The target is Lon protease-like protein, possibly a single domain of it.

Target sequence: MILPPGLGKPGEAFAVAPNENGKIGVYKLELQIATGNGKYEATGLSSNSAAKESVKTAINYFKANAKSISQSISTKESDYFLNFQDMYGIGLADGLTLSAFISLCSGALDKPLHEQTAIIGDMTIGGSINAVDNLADLLQVCLDAGAKKVLIPSASTSRLGSVPPEVLSKFQLSFYDDPIDAVQKALFFM

Starting binder sequence: MTKREIAEIFVRSFLNDTKGASPEIRKREFEKMKNTVKAALPGDFEDTEEITRLLQEIEKELQ

Backbone model:
Amino acid sequence: MILPPGLGKPGEAFAVAPNENGKIGVYKLELQIATGNGKYEATGLSSNSAAKESVKTAINYFKANAKSISQSISTKESDYFLNFQDMYGIGLADGLTLSAFISLCSGALDKPLHEQTAIIGDMTIGGSINAVDNLADLLQVCLDAGAKKVLIPSASTSRLGSVPPEVLSKFQLSFYDDPIDAVQKALFFM
Amino acid sequence: MTKREIAEIFVRSFLNDTKGASPEIRKREFEKMKNTVKAALPGDFEDTEEITRLLQEIEKELQ
Repeated sequence: MILPPGLGKPGEAFAVAPNENGKIGVYKLELQIATGNGKYEATGLSSNSAAKESVKTAINYFKANAKSISQSISTKESDYFLNFQDMYGIGLADGLTLSAFISLCSGALDKPLHEQTAIIGDMTIGGSINAVDNLADLLQVCLDAGAKKVLIPSASTSRLGSVPPEVLSKFQLSFYDDPIDAVQKALFFM
Repeated sequence: MTKREIAEIFVRSFLNDTKGASPEIRKREFEKMKNTVKAALPGDFEDTEEITRLLQEIEKELQ
């Protein structure tokens, strides 16, 4: 299973998203934090410029909104080192902004995501969450990867009827409205 | 899927997400879930009455 049983480390996150060709992949994010002076680095992005822009967006959103999550988060006195792994080797997704933001929050709060959690959906720089295309295929990849909890945009509710009930029954579904809500559902809510 | 079955997915998600949360957080999250259900299942009276009873039962348990 790509998402193994048990709690991962803080900053570890799994995103299920389409690559540039619309093929659905599983992407593992990992984070290391060290005392420092606010350096942010990302590795594992290859030369995918869209993925690089997504990560830059996530870092900027994190810096702008960290206090609304916790006053204890140090965006200026810690260095953040984020890594991406393309678990299926099919090419990176550009829809990794929300997942990177959740990874940064998880690491900064020293709180792992809930066990075997997969993230579907993405965010804009302004924090908007749009419905995902092809929810049924995304959930099937989550199932095959071993996800037990799946975060889904609330905007995707009209598409639930297209998903086979036997697939839906395999998950604990959590619906989120914005990136802060997604962090709550991933780290604090059960 | 029926409208009732879709509503039950949201109710189950709400109950799981807010397990152990404060009453204030549970009330806030319930209102968000209720609005999502209403938006996703636009109303004819025959379907909305069944779902309305389900939501009212849950609302009683929150207070």

All structures and binding effects described here come from computation, and however plausible, they are predictions rather than measurements.

## Mutant 1: I9L+N16F+E29R

In the starting binder, Ile9 rests against target Phe175 and Asn16 against target Gln172. Binder Glu29 forms a salt bridge with target Lys185 and touches Phe189, but also lies near the like-charged Asp181. With the three swaps, the modelled interaction gets weaker, and the starting binder remains the working design.

Leu9 keeps the Phe175 contact and Phe16 spreads over target His114, Lys149 and Gln172, while Arg29 only grazes the region around Lys185. Replacing a salt bridge with a positive charge near that lysine may be costly, but the swaps cannot be judged separately.

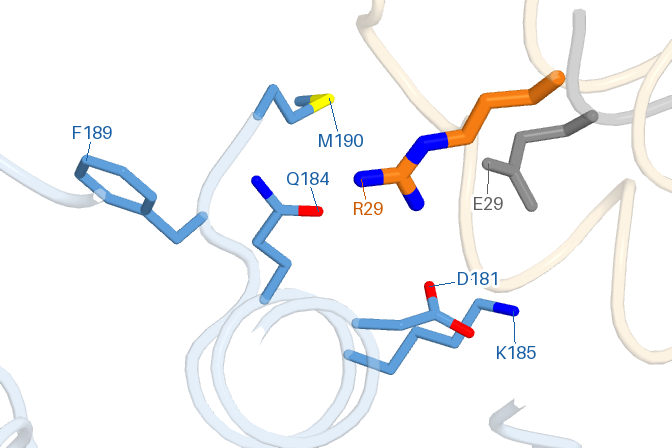
Swap E29R near target Asp181, Lys185 and Phe189, with the old side chain in gray, the new one in orange and target residues in blue. The close-ups each come from a single predicted structure, whose polar contacts are dashed; only those that persist from model to model count as bonds in the text.

## Mutant 2: M1S

Met1, in the loop at the binder's N terminus, lies against target Leu168. Serine here is expected to reduce affinity, and the swap is dropped.

Ser1 makes no lasting contact, although binder Ile9 now reaches Leu168. A short polar side chain probably cannot cover this nonpolar surface as the long, flexible methionine does.

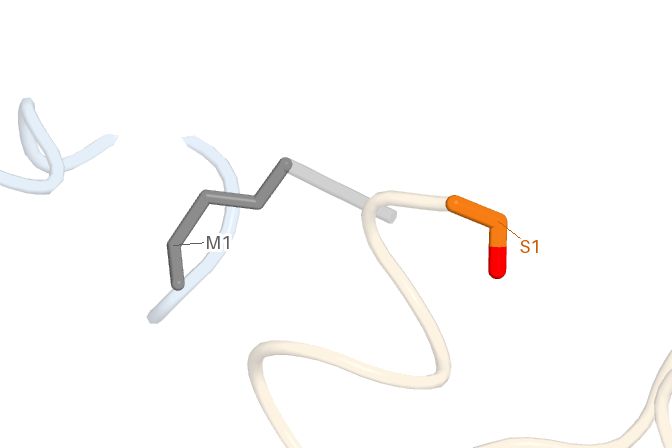
Swap M1S, with the old binder overlaid on the new pose and no target residue near enough to draw.

## Mutant 3: R26K

Arg26, in the binder's second helix, has no persistent contact with the target. Predicted affinity is essentially unchanged with lysine, so the working design keeps arginine.

Lys26 also stays clear of the target and preserves the charge. Elsewhere, binder Lys32 loses its salt bridge to target Asp177 and binder Thr36 leaves target Thr157, apparently at little cost.

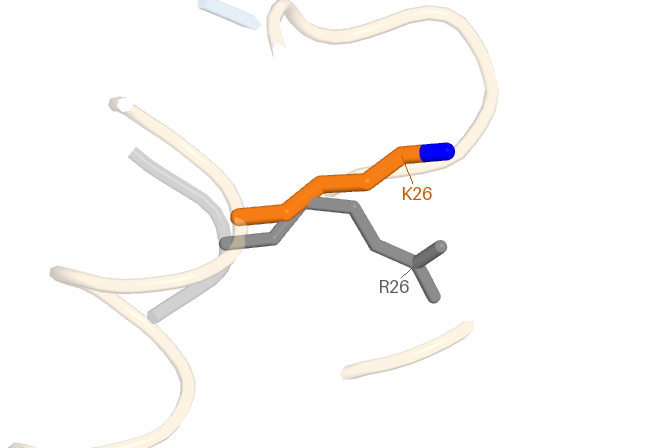
Swap R26K, with no target residue within drawing range.

## Mutant 4: D17Y

Asp17, in the binder's first helix, hydrogen-bonds to target Ser174, lies against Lys185 and Phe189, and makes a backbone hydrogen bond with Met190. Tyrosine brings a large predicted loss and is not kept.

The mutant cannot be placed reliably on the target, so its contacts are unknown. Aspartate plausibly suits this site by offering a compact hydrogen-bond acceptor and a negative charge near a lysine, a combination that tyrosine lacks.

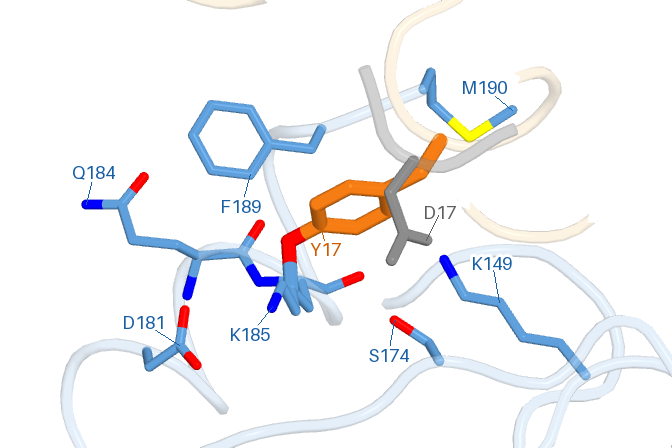
Swap D17Y, shown with target Lys149, Ser174, Lys185, Phe189 and Met190.

## Mutant 5: S13A

Binder Ser13, in the first helix, hydrogen-bonds to the backbone of target Leu173 and sits against Phe175, both in a strand. The alanine mutant is expected to be a stronger binder and becomes the working design.

Ala13 gives up the hydrogen bond but stays on Phe175, and binder Ala40 comes to touch target Thr157. A methyl group probably fits closely against the ring while avoiding the cost of burying a hydroxyl. Alanine also favors helix formation more than serine does.

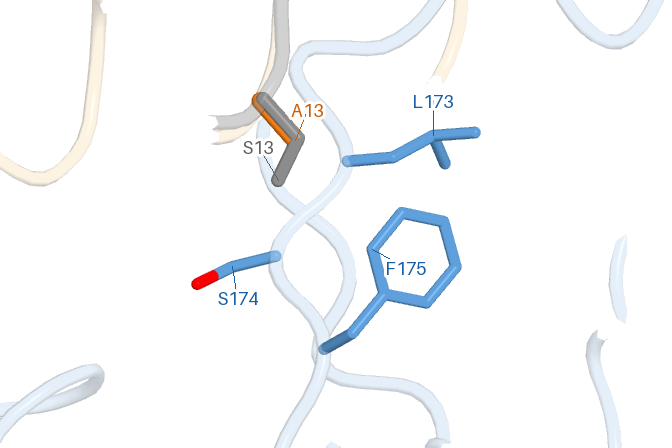
Swap S13A beside target Leu173, Ser174 and Phe175.

## Mutant 6: A13F+D17V+E29D

In the working design, Ala13 contacts target Phe175, Asp17 bonds to target Ser174, and Glu29 pairs with target Lys185 close to Asp181. The modelled interaction becomes much weaker when all three are swapped, and none of the changes is retained.

No trustworthy pose emerges. Crowding at position 13 and removal of the carboxylate at position 17 are both plausible causes, and the effect of shortening residue 29 cannot be separated from them.

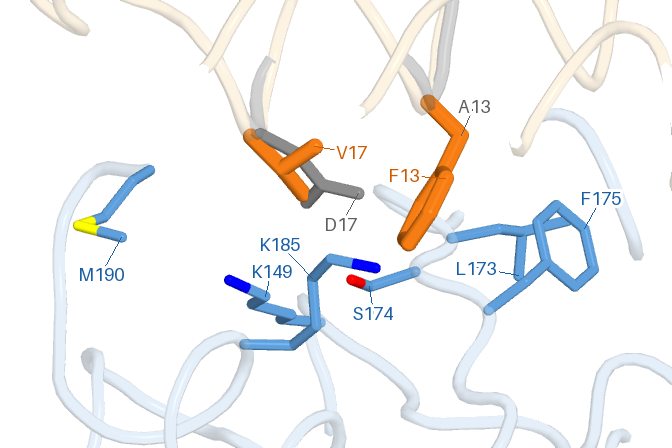
Swaps A13F+D17V overlaid on the earlier design's pose, near target Leu173, Ser174, Phe175 and Lys185.

## Mutant 7: D17L

Leucine replaces binder Asp17, which bonds to target Ser174 and rests on Lys185. This is expected to reduce affinity sharply, so aspartate stays.

Leu17 touches target Lys185 and Phe189 but cannot hydrogen-bond through its side chain, and binder Ile9 slips off target Phe175. Because leucine is roughly aspartate's shape, the loss points to polar chemistry rather than bulk alone.

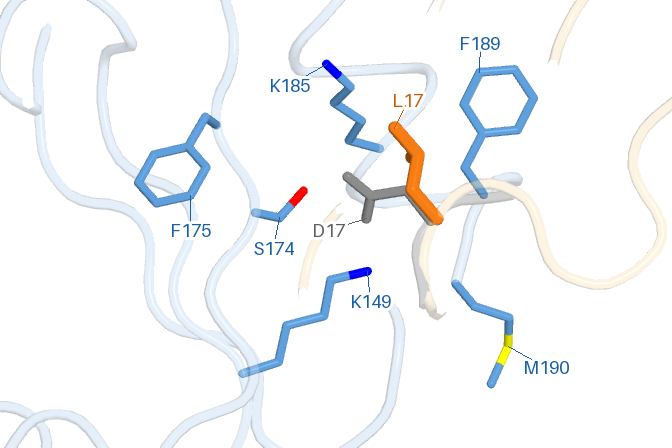
Swap D17L among target Ser174, Phe175, Lys185 and Phe189.

## Mutant 8: A13Q

Glutamine takes the place of binder Ala13, whose methyl group meets target Phe175. The result is a large predicted loss, and the working design is unchanged.

The pose is too uncertain for contacts to be assigned. The likely explanation is that the binder helix passes too close to the target strand to admit a long side chain.

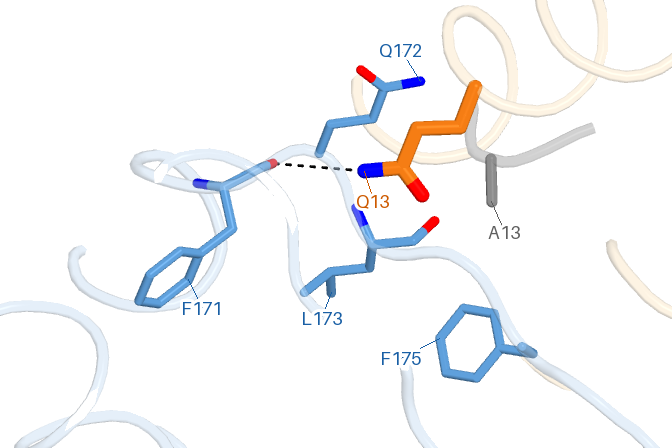
Swap A13Q next to target Phe171, Gln172, Leu173 and Phe175.

## Mutant 9: D17S

Binder Asp17, the partner of target Ser174 and neighbor of Lys185, is changed to serine. This mutant is expected to be a much weaker binder and is set aside.

Ser17 still touches Lys185 but makes no bond to Ser174. Being small and polar appears insufficient here, which suggests that the site needs the carboxylate's reach, its charge or both.

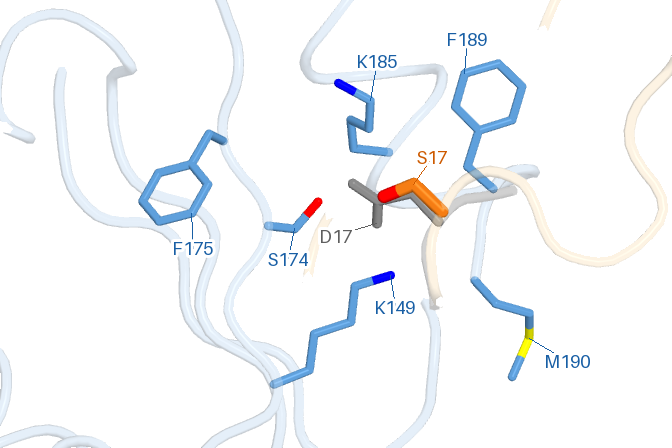
Swap D17S with target Lys149, Ser174, Lys185 and Phe189.

## Mutant 10: F10H+I25V+E31R

Phe10, in the binder's first helix, lies against target Thr157, Leu160 and Phe175. Ile25 and Glu31, in the second helix, have no stable target contacts in the working design. Together the swaps are expected to enhance affinity, and all three are carried forward.

His10 stays against Thr157 and Phe175 and adds a hydrogen bond to Thr157, though it leaves Leu160. Val25 meets target Phe189 and Met190, while Arg31 remains out of contact. A ring that can also hydrogen-bond plausibly suits a patch that is part aromatic and part polar, but no single swap can be credited with the gain.

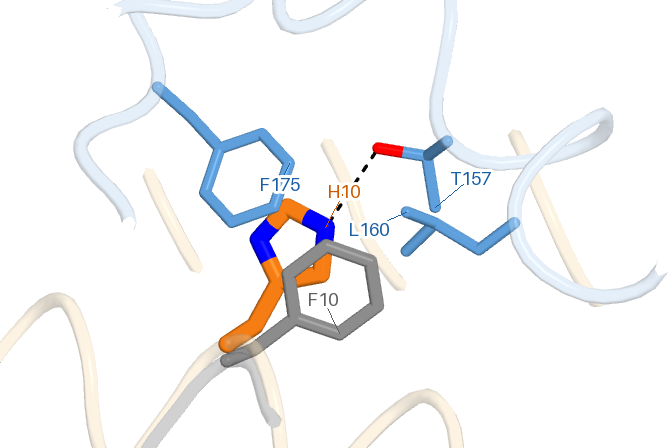
Swap F10H facing target Thr157, Leu160 and Phe175.

## Mutant 11: H10Y+V37A+A40V

Binder His10 bonds to target Thr157 and touches Phe175. In the second helix, Ala40 also contacts Thr157, whereas Val37 does not engage the target. The modelled interaction gets weaker, so the swaps are discarded.

Tyr10 reproduces the histidine's contacts, Ala37 makes none, and Val40 only brushes target Thr157 and Ser158. These modest differences do not clearly explain the loss. A poorer fit at position 40 or looser packing within the binder may contribute.

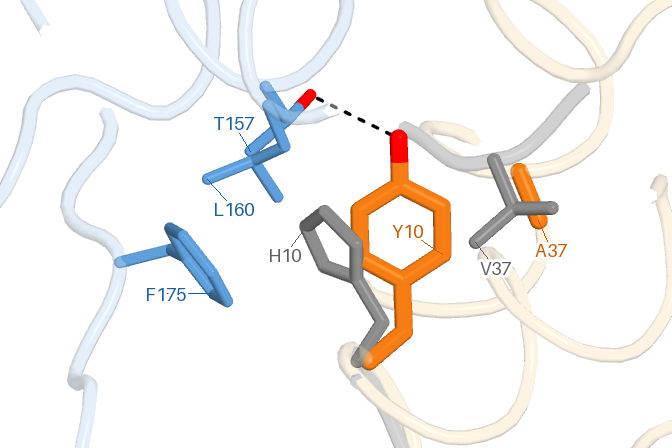
Swaps H10Y+V37A, shown with target Thr157, Leu160 and Phe175.

## Mutant 12: I51V

Ile51 lies in the binder's third helix and makes no regular contact with the target. Valine leaves the modelled interaction about the same, and the working design retains isoleucine.

Val51 is likewise out of contact, so trimming a methyl group here probably has little bearing on the interface.

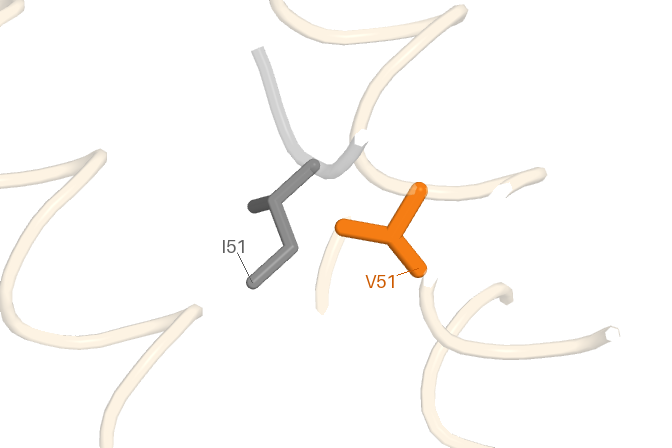
Swap I51V, with the old binder superposed on the new pose and no target residue close enough to show.

## Mutant 13: A13I

Binder Ala13, against target Phe175, is replaced by the larger, branched isoleucine. A steep predicted loss follows, and alanine is kept.

Ile13 reaches target Leu173 as well as Phe175, but binder Ile9 loses Phe175 and binder Asn16 loses target Gln172. The added bulk seems to lever the helix away from the strand, so that a local increase in contact costs the neighbors on both sides.

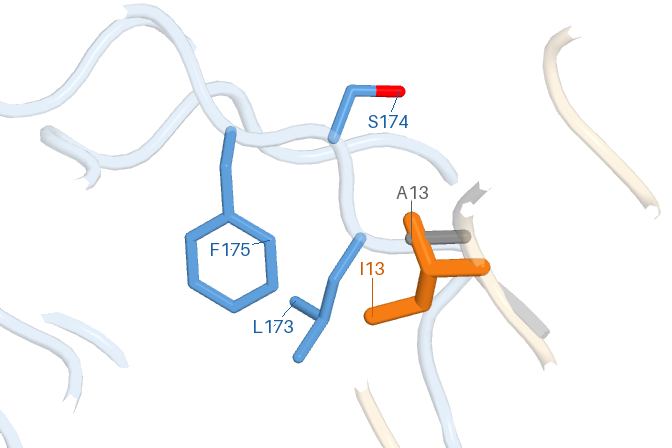
Swap A13I against target Leu173, Ser174 and Phe175.

## Mutant 14: E29Q

Binder Glu29 forms a salt bridge with target Lys185 and touches Phe189, with the negative Asp181 nearby. Glutamine gives a predicted gain and enters the working design.

Gln29 hydrogen-bonds to Lys185 and rests on target Met190. Binder Lys32 gains a salt bridge with target Asp178 and no longer sits close to Lys185. The neutral amide probably keeps a useful link to the lysine while removing repulsion from Asp181. Where opposite target charges lie side by side, a charged binder residue risks repelling one of them.

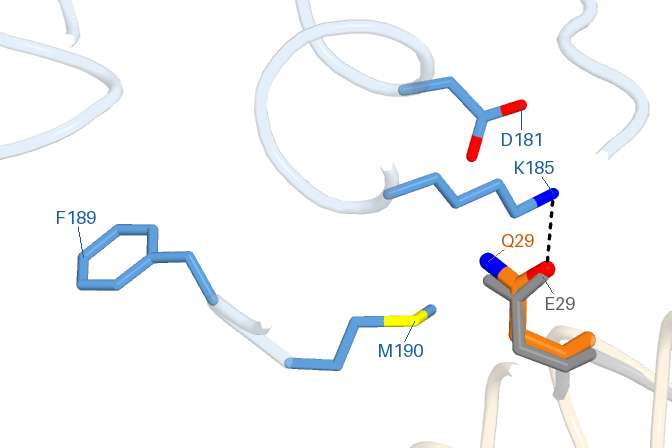
Swap E29Q near target Asp181, Lys185, Phe189 and Met190.

## Mutant 15: A13V+N16Q+A40F

Binder Ala13, Asn16 and Ala40 touch target Phe175, Gln172 and Thr157, respectively. Enlarging all three is expected to reduce affinity greatly, and the working design stands.

Val13 contacts target Leu173 and Phe175, Gln16 only skims Gln172, and Phe40 moves to Ser158. Binder Met1 and Ile9 both leave target Leu160. Crowding at position 13 would agree with the isoleucine and glutamine results, although the other swaps may share responsibility.

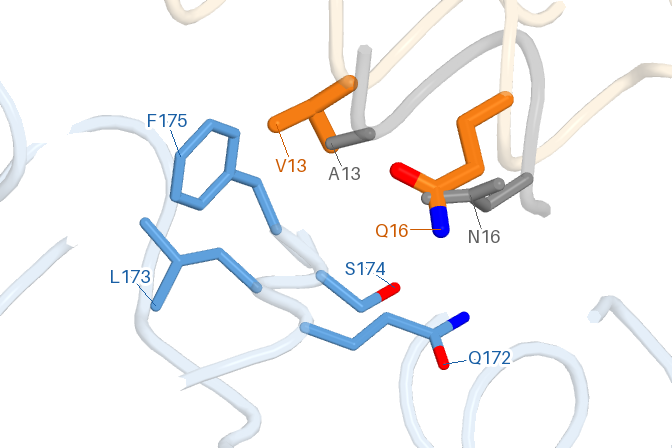
Swaps A13V+N16Q along target Gln172, Leu173, Ser174 and Phe175.

## Final design and target preferences

The best design is mutant 14, which carries F10H+S13A+I25V+E29Q+E31R. It has a confidently modelled interface and is expected to be a much stronger binder than the starting sequence.

Final binder sequence: MTKREIAEIHVRAFLNDTKGASPEVRKRQFRKMKNTVKAALPGDFEDTEEITRLLQEIEKELQ

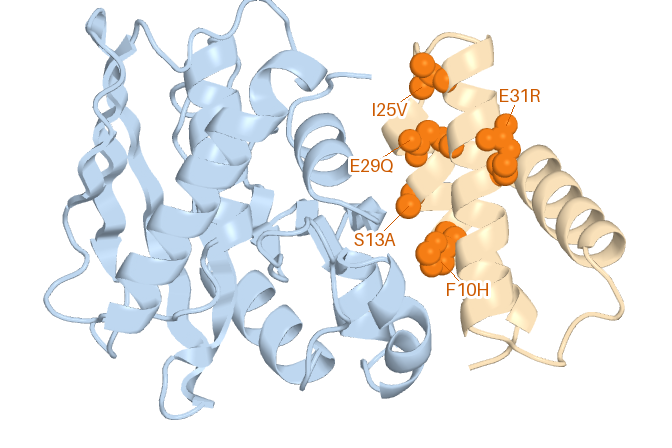
The final complex, with the target in pale blue, the binder in pale orange and side chains that differ from the start as orange spheres.

The predictions favor a first helix laid closely along the target strand from Gln172 to Phe175. Binder position 13 does best with alanine, and position 17 with aspartate, bonded to target Ser174 beside Lys185. Around them, binder Ile9 covers target Leu160 and Phe175, Asn16 meets Gln172, and Met1 supplies a long nonpolar side chain near Leu160 and Gly161. Histidine at position 10 offers both ring packing and a hydrogen bond to target Thr157, though it is supported only as part of a combined change.

On the second helix, the predictions favor neutral glutamine at position 29, near target Asp181 and Lys185. Binder Lys32 complements the acidic target residues Asp177, Asp178 and Asp181, while binder Thr36 and Ala40 rest on target Ser154 and Thr157. Conservative swaps at the non-contacting positions 26 and 51 make little predicted difference. The changes to avoid are side chains larger than serine at position 13, replacement of Asp17, and a short polar residue in place of Met1.